Client: The target is a uracil-DNA glycosylase-like domain-containing protein from Bacteria; the binder is a 64-residue minibinder.
Target sequence: MGTTRTVINEIKQCKSCDLCYNQAPLVDKKKKADVMWVGLSAVKVECTQTETPLSSSSNTGKLIMQIEDLNVDSEFYKTNLVKCLPLDKNKIRYPKKEEMKSCYNHLEKEIMEFKPKIVFLLGKQVSNFVSNRTVELPSSFRYKPVIKNNTVYISIHHPSYILVYKRKKINAYLKSINQIISKYSKV
Starting binder sequence: EDEFFEEFFQFIKKQGFDKEDILKFSEEELKEFLKKFLKENGLQEFYMEMDPKGFYDEFLKFLR

Predicted complex (target, then binder):
Amino acid sequence: MGTTRTVINEIKQCKSCDLCYNQAPLVDKKKKADVMWVGLSAVKVECTQTETPLSSSSNTGKLIMQIEDLNVDSEFYKTNLVKCLPLDKNKIRYPKKEEMKSCYNHLEKEIMEFKPKIVFLLGKQVSNFVSNRTVELPSSFRYKPVIKNNTVYISIHHPSYILVYKRKKINAYLKSINQIISKYSKV
Amino acid sequence: EDEFFEEFFQFIKKQGFDKEDILKFSEEELKEFLKKFLKENGLQEFYMEMDPKGFYDEFLKFLR
């Protein structure tokens, strides 16, 4: 009964690439996922045992939390394509293509085990990789869903991009995402 | 965007630099200030979402 999901244990024990020596895999602790938030790669945290991707202590995480607080009937799960921390000379860097390919199996298993209704791909980079094409993110925030195996995939602007470039449009961004969740997370 | 650029400028200014100093920075110097600023503001992921060339060109234009 009710222990940590197999995929989460597999991610925590993964040594398929050298990134695990920079920081242990950063994973959520949820047992259910109606909606997944999928970023590109982990950022540095103080303790991977207690923290998750998109931590509510960050400004990025606070914006995500506003959406979650409006949708209390849904379970939200936070993850990244690359679970560990990519570093170059102790400074954060872009994940390499082989690192993304190596970690992608974990994301596929997360989706297969949790069977979320909605997967939000946060930003162009993760979206381009997962969809294997160049994705356009509309300035209108009218994001286009793609349905695959009963899961709705939606590429959206990363919340950090909104906080830097589109602060005056935060409410429109949040409204669009809330409408998507209302439409696709029912039943 | 002008709000973010102003905040970033004030961050660098608190380090003891004025506009004339910043306009002389290399891209590498600007990059290091930006990474530190993003981390302090809980926006580390933005570094992965930005177009570096476009960002720095617009920031320098904002300062002028």
Nothing here has been measured in a laboratory: the structures and the effects of every change are all computed predictions.

Client: The first variant combines p.Gly42Arg and p.Leu43Tyr. Gly42, in the loop before helix 4, shares backbone hydrogen bonds with target Asn59 and Thr60. Leu43, opening helix 4, rests against target Ser160 and Leu163. What happens?

Consultant: Predicted affinity falls sharply, and the baseline stays. The model no longer places the binder reliably, so there are no new contacts to read. Both side chains are much bulkier, which probably crowds this close approach, but the pair cannot be separated.

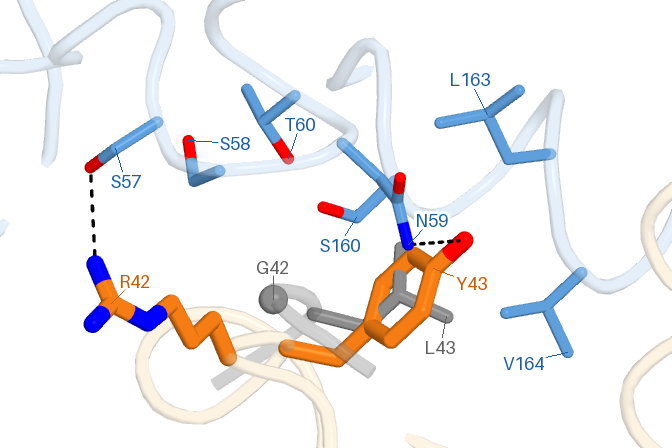
Binder changes p.Gly42Arg and p.Leu43Tyr near target Asn59, Thr60, Ser160 and Leu163, with old side chains gray, new ones orange and target residues blue. Here and below, any dashes link polar atoms that lie close in one sampled model; only those that persist from model to model count as bonds in the text.

Client: Next, p.Phe4Leu with p.Phe46Glu. Phe4, on helix 1, touches target Val164. Phe46, on helix 4, lies against target Ser160, Tyr161, Val164 and Tyr165, and its backbone hydrogen-bonds to Ser160.

Consultant: The predicted effect is strongly negative, so neither change is kept. No trustworthy arrangement emerges. A likely factor is Glu46, which puts a negative charge where an aromatic ring met largely hydrophobic and aromatic neighbours, though Leu4 may contribute.

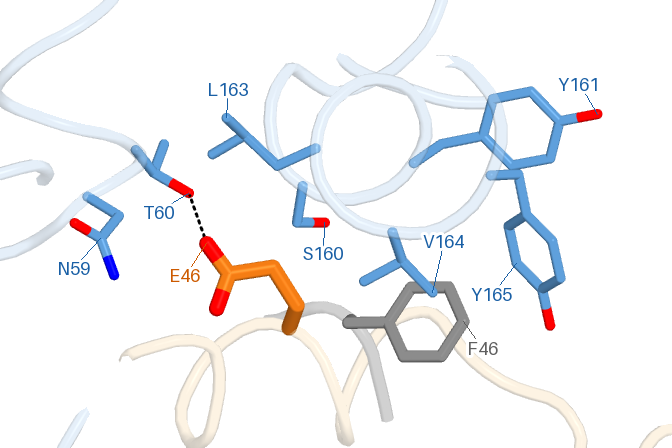
The change p.Phe46Glu beside target Ser160, Tyr161, Val164 and Tyr165.

Client: Now p.Glu7Lys and p.Glu45Asp. Glu7, on helix 1, forms a salt bridge with target Arg167. Glu45, on helix 4, contacts target Val43, Thr60 and His158 and hydrogen-bonds to Thr60.

Consultant: This variant ranks far lower in the predictions, and the baseline is unchanged. The binding pose is too uncertain to interpret. Lys7 would set positive against positive at Arg167, a plausible cause; what Asp45 adds cannot be told from this pair.

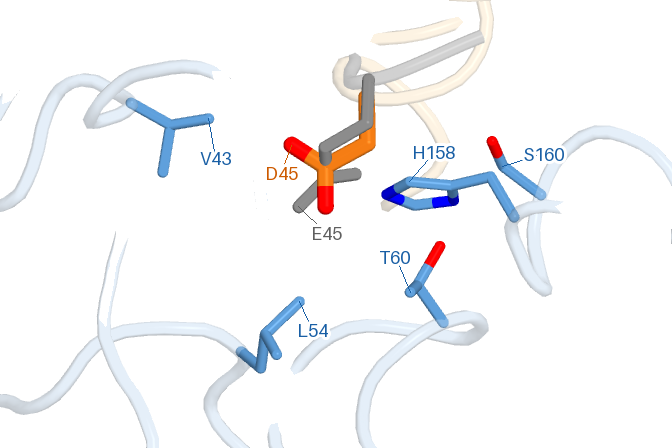
The change p.Glu45Asp near target Val43, Thr60 and His158.

Client: What about p.Glu32Lys with p.Glu45Lys? Glu32, on helix 3, pairs with target Lys91 through contact and a salt bridge. Glu45 has the contacts just described.

Consultant: It is predicted to weaken binding greatly, and the baseline holds. Again the computed complex is not dependable. Lys32 would face a target lysine, so like charges probably repel, but the two reversals were made together and share the result.

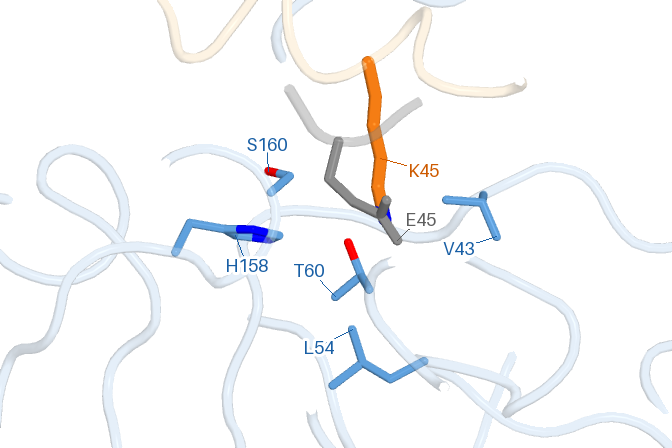
The change p.Glu45Lys near target Val43, Thr60 and His158.

Client: Then p.Phe4Trp and p.Gln44Leu. Phe4 touches target Val164; Gln44, on helix 4, sits against target Val43.

Consultant: Predicted affinity decreases by a large margin, and both changes are dropped. The model settles on no clear placement. Trp is larger than Phe and may not fit beside Val164, but Leu44 could equally be responsible.

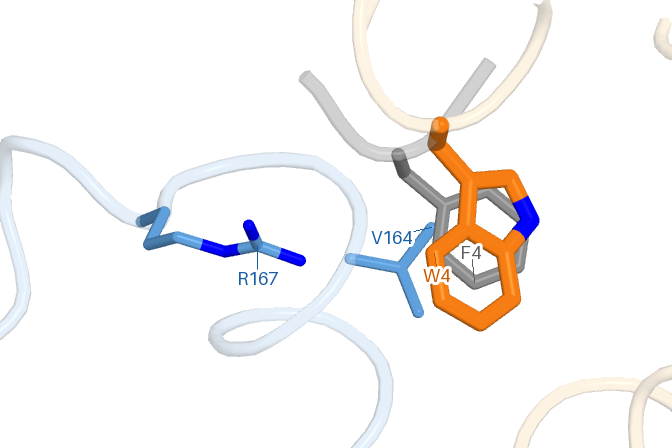
The change p.Phe4Trp near target Val164 and Arg167.

Client: A gentler-looking pair: p.Leu43Ile and p.Phe46Leu. Leu43 meets target Ser160 and Leu163, while Phe46 covers target Ser160, Tyr161, Val164 and Tyr165.

Consultant: Even so, the predicted effect is strongly negative, and the baseline remains. Where the new side chains would lie is unclear. Both replacements are hydrophobic, so greasiness alone seems insufficient here; side-chain shape, or the lost aromatic ring, may matter.

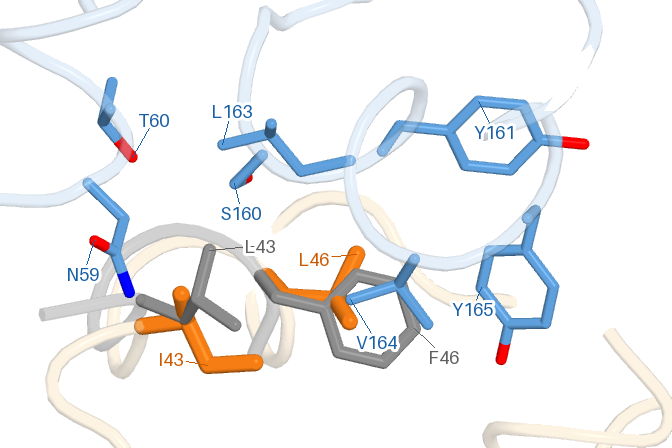
The changes p.Leu43Ile and p.Phe46Leu near target Ser160, Tyr161, Leu163, Val164 and Tyr165.

Client: Consider p.Glu1Val with p.Leu43Val. Glu1, in the loop at the start of the chain, touches target Tyr165. Leu43 keeps its place against target Ser160 and Leu163.

Consultant: The variant ranks far lower by prediction, leaving the baseline as it was. Its contacts cannot be assigned with confidence. Val is smaller than Leu and may fill less of the space at position 43, though Val1 changed too.

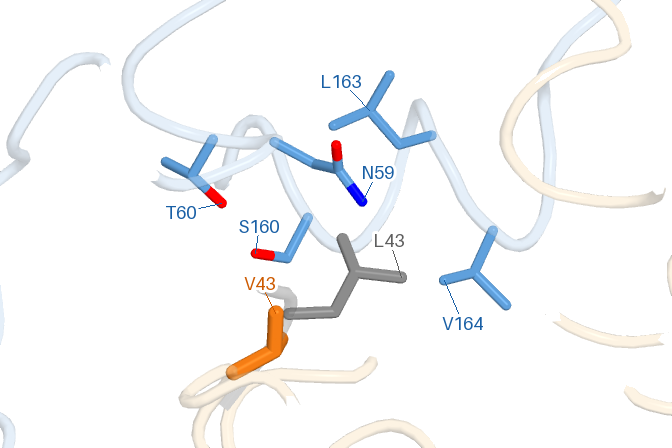
The change p.Leu43Val near target Asn59, Ser160, Leu163 and Val164.

Client: And p.Glu32Phe with p.Phe46Arg? Glu32 pairs with target Lys91, and Phe46 is the aromatic contact with target Ser160, Tyr161, Val164 and Tyr165.

Consultant: Predicted affinity falls a long way, and the baseline is retained. The model offers no firm position for either residue. One change removes the charge opposite Lys91, and the other puts a charge among hydrophobic and aromatic residues; either could be costly.

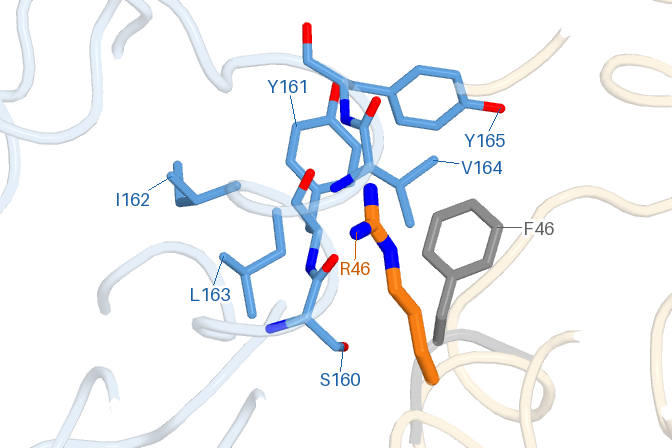
The change p.Phe46Arg, with the variant laid onto the earlier design's pose, near target Ser160, Tyr161, Val164 and Tyr165.

Client: Next come p.Glu45Asp and p.Met48Leu. Glu45 contacts target Val43, Thr60 and His158. Met48, also on helix 4, touches target Leu40, Ile92, Arg93 and Tyr94.

Consultant: It is predicted to weaken binding, clearly but less drastically, so the baseline stands. This time the contacts are readable. Asp45 keeps only His158. Leu48 keeps only Ile92, while its backbone gains a hydrogen bond to target Gln125. Gly42 loses its one-sided backbone bond to Thr60. Asp's shorter side chain may explain the lost reach at 45.

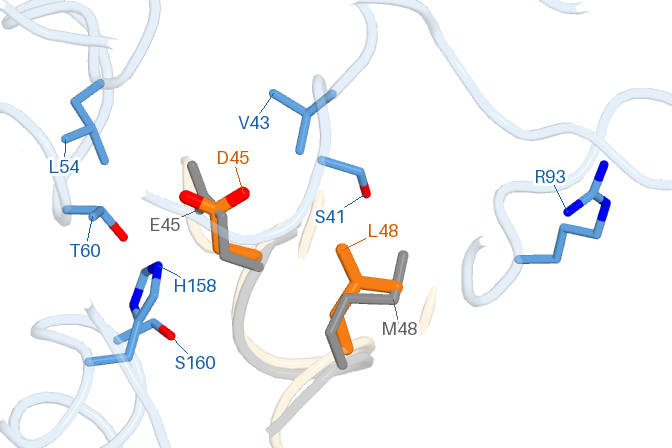
The changes p.Glu45Asp and p.Met48Leu near target Val43, Thr60, Arg93 and His158.

Client: How does p.Glu3Ala with p.Phe55Tyr fare? Glu3, on helix 1, forms a salt bridge with target Arg167. Phe55, on helix 5, makes only marginal contact with target Tyr165.

Consultant: The predicted effect is negative and large, and the baseline does not move. No reliable interface is modelled. Ala3 cannot pair with Arg167, which is a reasonable suspect, but Tyr55 is not cleared.

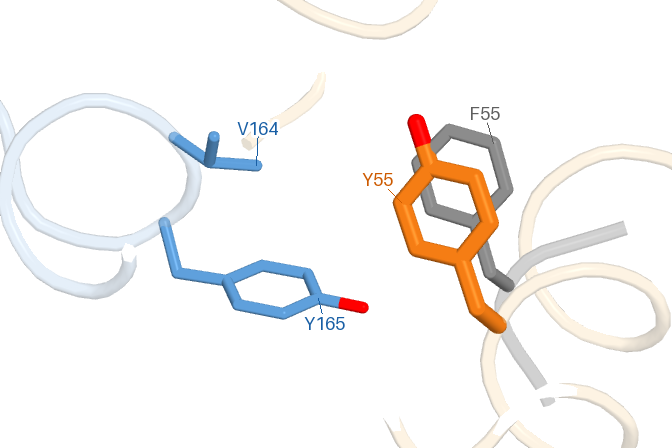
The change p.Phe55Tyr near target Val164 and Tyr165.

Client: Now p.Lys35Gln and p.Asn41Val, both on helix 3. Lys35 has slight contact with target Lys91 and Ile92. Asn41 gives a backbone hydrogen bond to target Asn59.

Consultant: Predicted affinity rises markedly, and both changes enter the new baseline. Gln35 lies firmly against Lys91 and Ile92, and its side chain hydrogen-bonds to Ile92's backbone. Val41 keeps the backbone bond to Asn59, while Met48 loses contact with Arg93. Removing a positive charge near Lys91 probably helps, although the pair was tested only together.

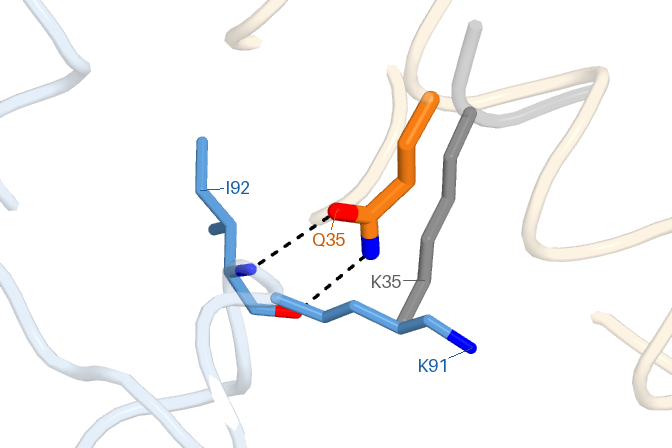
The change p.Lys35Gln near target Lys91 and Ile92.

Client: From that baseline, p.Val41Thr and p.Phe46Met. Val41 holds the backbone bond to target Asn59; Phe46 still covers target Ser160, Tyr161, Val164 and Tyr165.

Consultant: This one ranks lower in the predictions, so Val41 and Phe46 stay. Yet Thr41 keeps its backbone bond, and Met46 touches the same four target residues and keeps its backbone bond to Ser160. The listed contacts do not explain the drop.

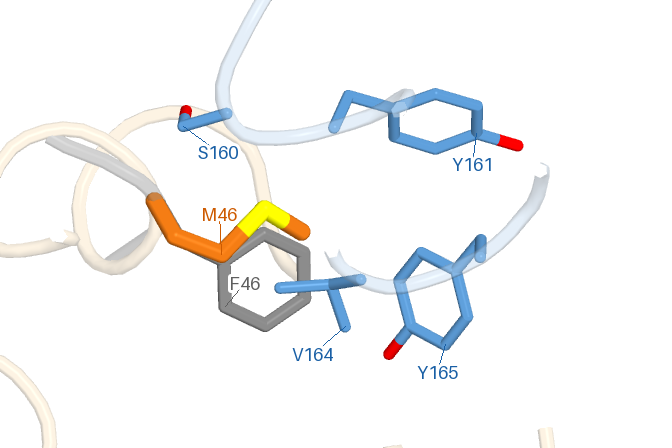
The change p.Phe46Met near target Ser160, Tyr161, Val164 and Tyr165.

Client: What of p.Gln44Leu with p.Glu49Arg? In this baseline, Gln44 touches target Val43 and Lys44, and its side chain hydrogen-bonds to Lys44's backbone. Glu49, on helix 4, contacts target His158.

Consultant: Predicted affinity decreases sharply, and the baseline is kept. The pose is lost to uncertainty. Leu's side chain cannot form a hydrogen bond, so the link to Lys44 would go, but the charge reversal at 49 may weigh as much.

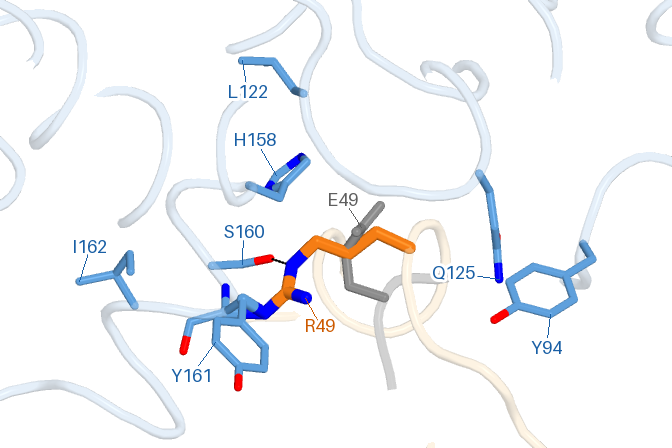
The change p.Glu49Arg near target Gln125, His158 and Tyr161.

Client: Try p.Glu45Asp again, now with p.Tyr47Ile. Glu45 contacts target Val43, Thr60 and His158. Tyr47, on helix 4, has a backbone hydrogen bond to target Tyr94.

Consultant: The predicted effect is neutral, and the baseline is not replaced. Asp45 again keeps only His158. Ile47 swaps the backbone bond for contact with Ile92, and Met48 gains Arg93 but loses Ile92. The new hydrophobic contact may offset what Asp45 gives up.

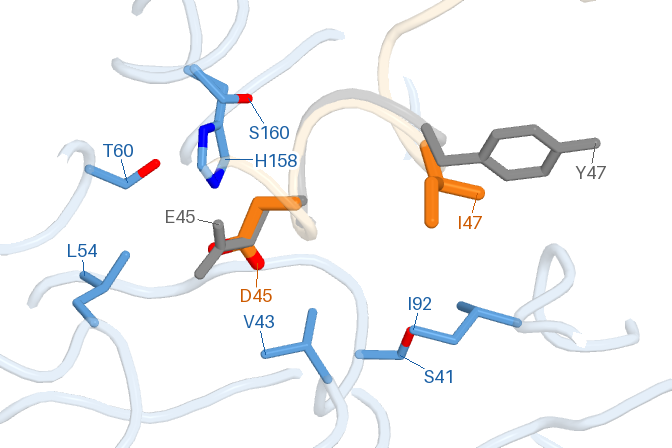
The changes p.Glu45Asp and p.Tyr47Ile near target Val43, Thr60, Ile92 and His158.

Client: And p.Glu1Leu with p.Glu7Asp? Glu1 touches target Tyr165, and Glu7 holds the salt bridge to target Arg167.

Consultant: The variant is predicted to weaken binding, and the baseline remains. Leu1 still meets Tyr165, and Met48 gains Arg93, but Asp7 has no lasting contact with the target. Asp keeps the charge on a shorter side chain, so it may simply not reach Arg167.

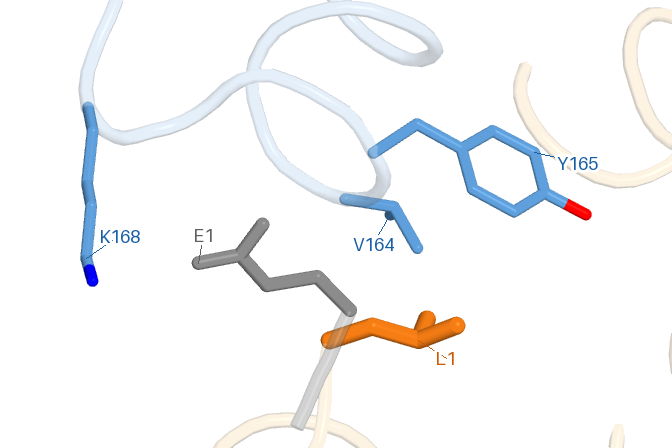
The change p.Glu1Leu near target Val164, Tyr165 and Lys168.

Client: Next, p.Glu32Asp and p.Met48Tyr. Glu32 now touches target Lys91 without a steady salt bridge. Met48 contacts target Leu40, Ile92 and Tyr94, with a backbone hydrogen bond to Gln125.

Consultant: Here the predicted effect is positive, and both changes join the baseline. Asp32 regains a salt bridge with Lys91. Tyr48 touches Leu40, Ser41, Ile92 and Pro95, and its side chain hydrogen-bonds to Ala42's backbone; the Tyr94 contact and the Gln125 bond go. Tyr combines an aromatic surface with a polar group, which probably suits this mixed patch, though Asp32 may share the credit.

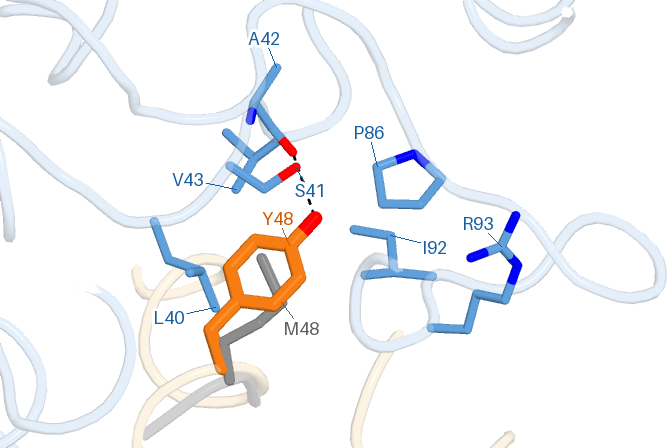
The change p.Met48Tyr near target Leu40, Ser41, Ala42, Pro86 and Ile92.

Client: On that baseline, p.Gly42Thr with p.Glu45Ile. Gly42 shares backbone hydrogen bonds with target Asn59 and Thr60; Glu45 contacts target Val43, Thr60 and His158 and hydrogen-bonds to Thr60.

Consultant: It ranks far lower by prediction, and neither change is carried forward. The modelled complex gives no solid contacts. Ile45 cannot hydrogen-bond to Thr60 through its side chain, a possible cause, while Thr42 adds bulk at a close contact.

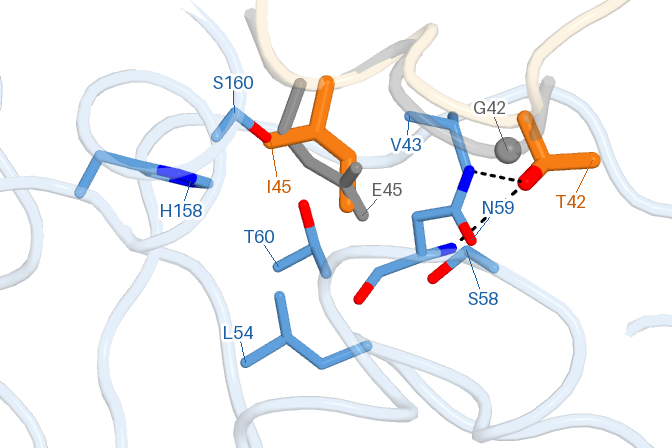
The changes p.Gly42Thr and p.Glu45Ile near target Asn59, Thr60 and His158.

Client: Then p.Glu1Ser and p.Tyr47Ile. Glu1 touches target Tyr165, and Tyr47 now lies against target Ile92 and Tyr94.

Consultant: Predicted affinity increases, and both changes are adopted. Ser1 still touches Tyr165. Ile47 keeps Ile92 but not Tyr94, and the neighbouring Tyr48 gains Pro86. A hydrophobic Ile suits Ile92, but these modest shifts do not fully account for the gain.

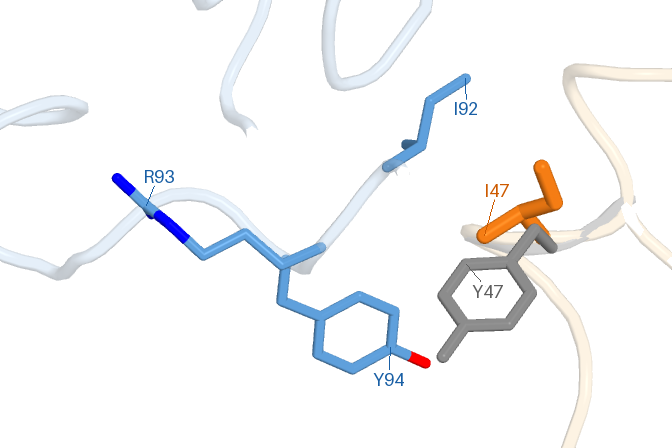
The change p.Tyr47Ile near target Ile92, Arg93 and Tyr94.

Client: Which design is best overall?

Consultant: The last baseline, predicted to bind far better than the start. It carries p.Glu1Ser, p.Glu32Asp, p.Lys35Gln, p.Asn41Val, p.Tyr47Ile and p.Met48Tyr.
Final binder sequence: SDEFFEEFFQFIKKQGFDKEDILKFSEEELKDFLQKFLKEVGLQEFIYEMDPKGFYDEFLKFLR

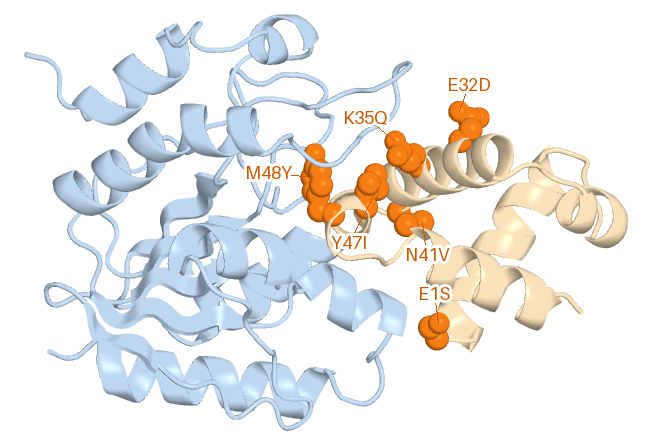
The whole final complex, target pale blue and binder pale orange, with side chains that differ from the start as orange spheres.

Client: So what does this target want from a binder?

Consultant: The predictions favor helix 4 as the core. Position 46 wants Phe against target Ser160, Tyr161, Val164 and Tyr165: Glu, Arg, Leu and Met all came in variants that ranked lower. Position 43 favors Leu over Tyr, Ile or Val, and the loop before it favors Gly42, close to target Asn59 and Thr60. Each of those losses included a second change, so the blame stays shared.

Around that core, polar and charged side chains need the right partner. Glu3 and Glu7 suit target Arg167; a positive or shorter residue at 7 is best avoided. Glu45 looks safest near Thr60 and His158, although Asp was tolerated in one pairing. Gln44 is favored over Leu. Near target Lys91, an acidic residue at 32 and a neutral Gln at 35 are preferred, and Lys at 32 is a poor bet. At the edge by target Ile92, Tyr48 and Ile47 look favorable, with Tyr48 also reaching Ala42's backbone. Those gains also came in pairs, so each is a lead to test alone.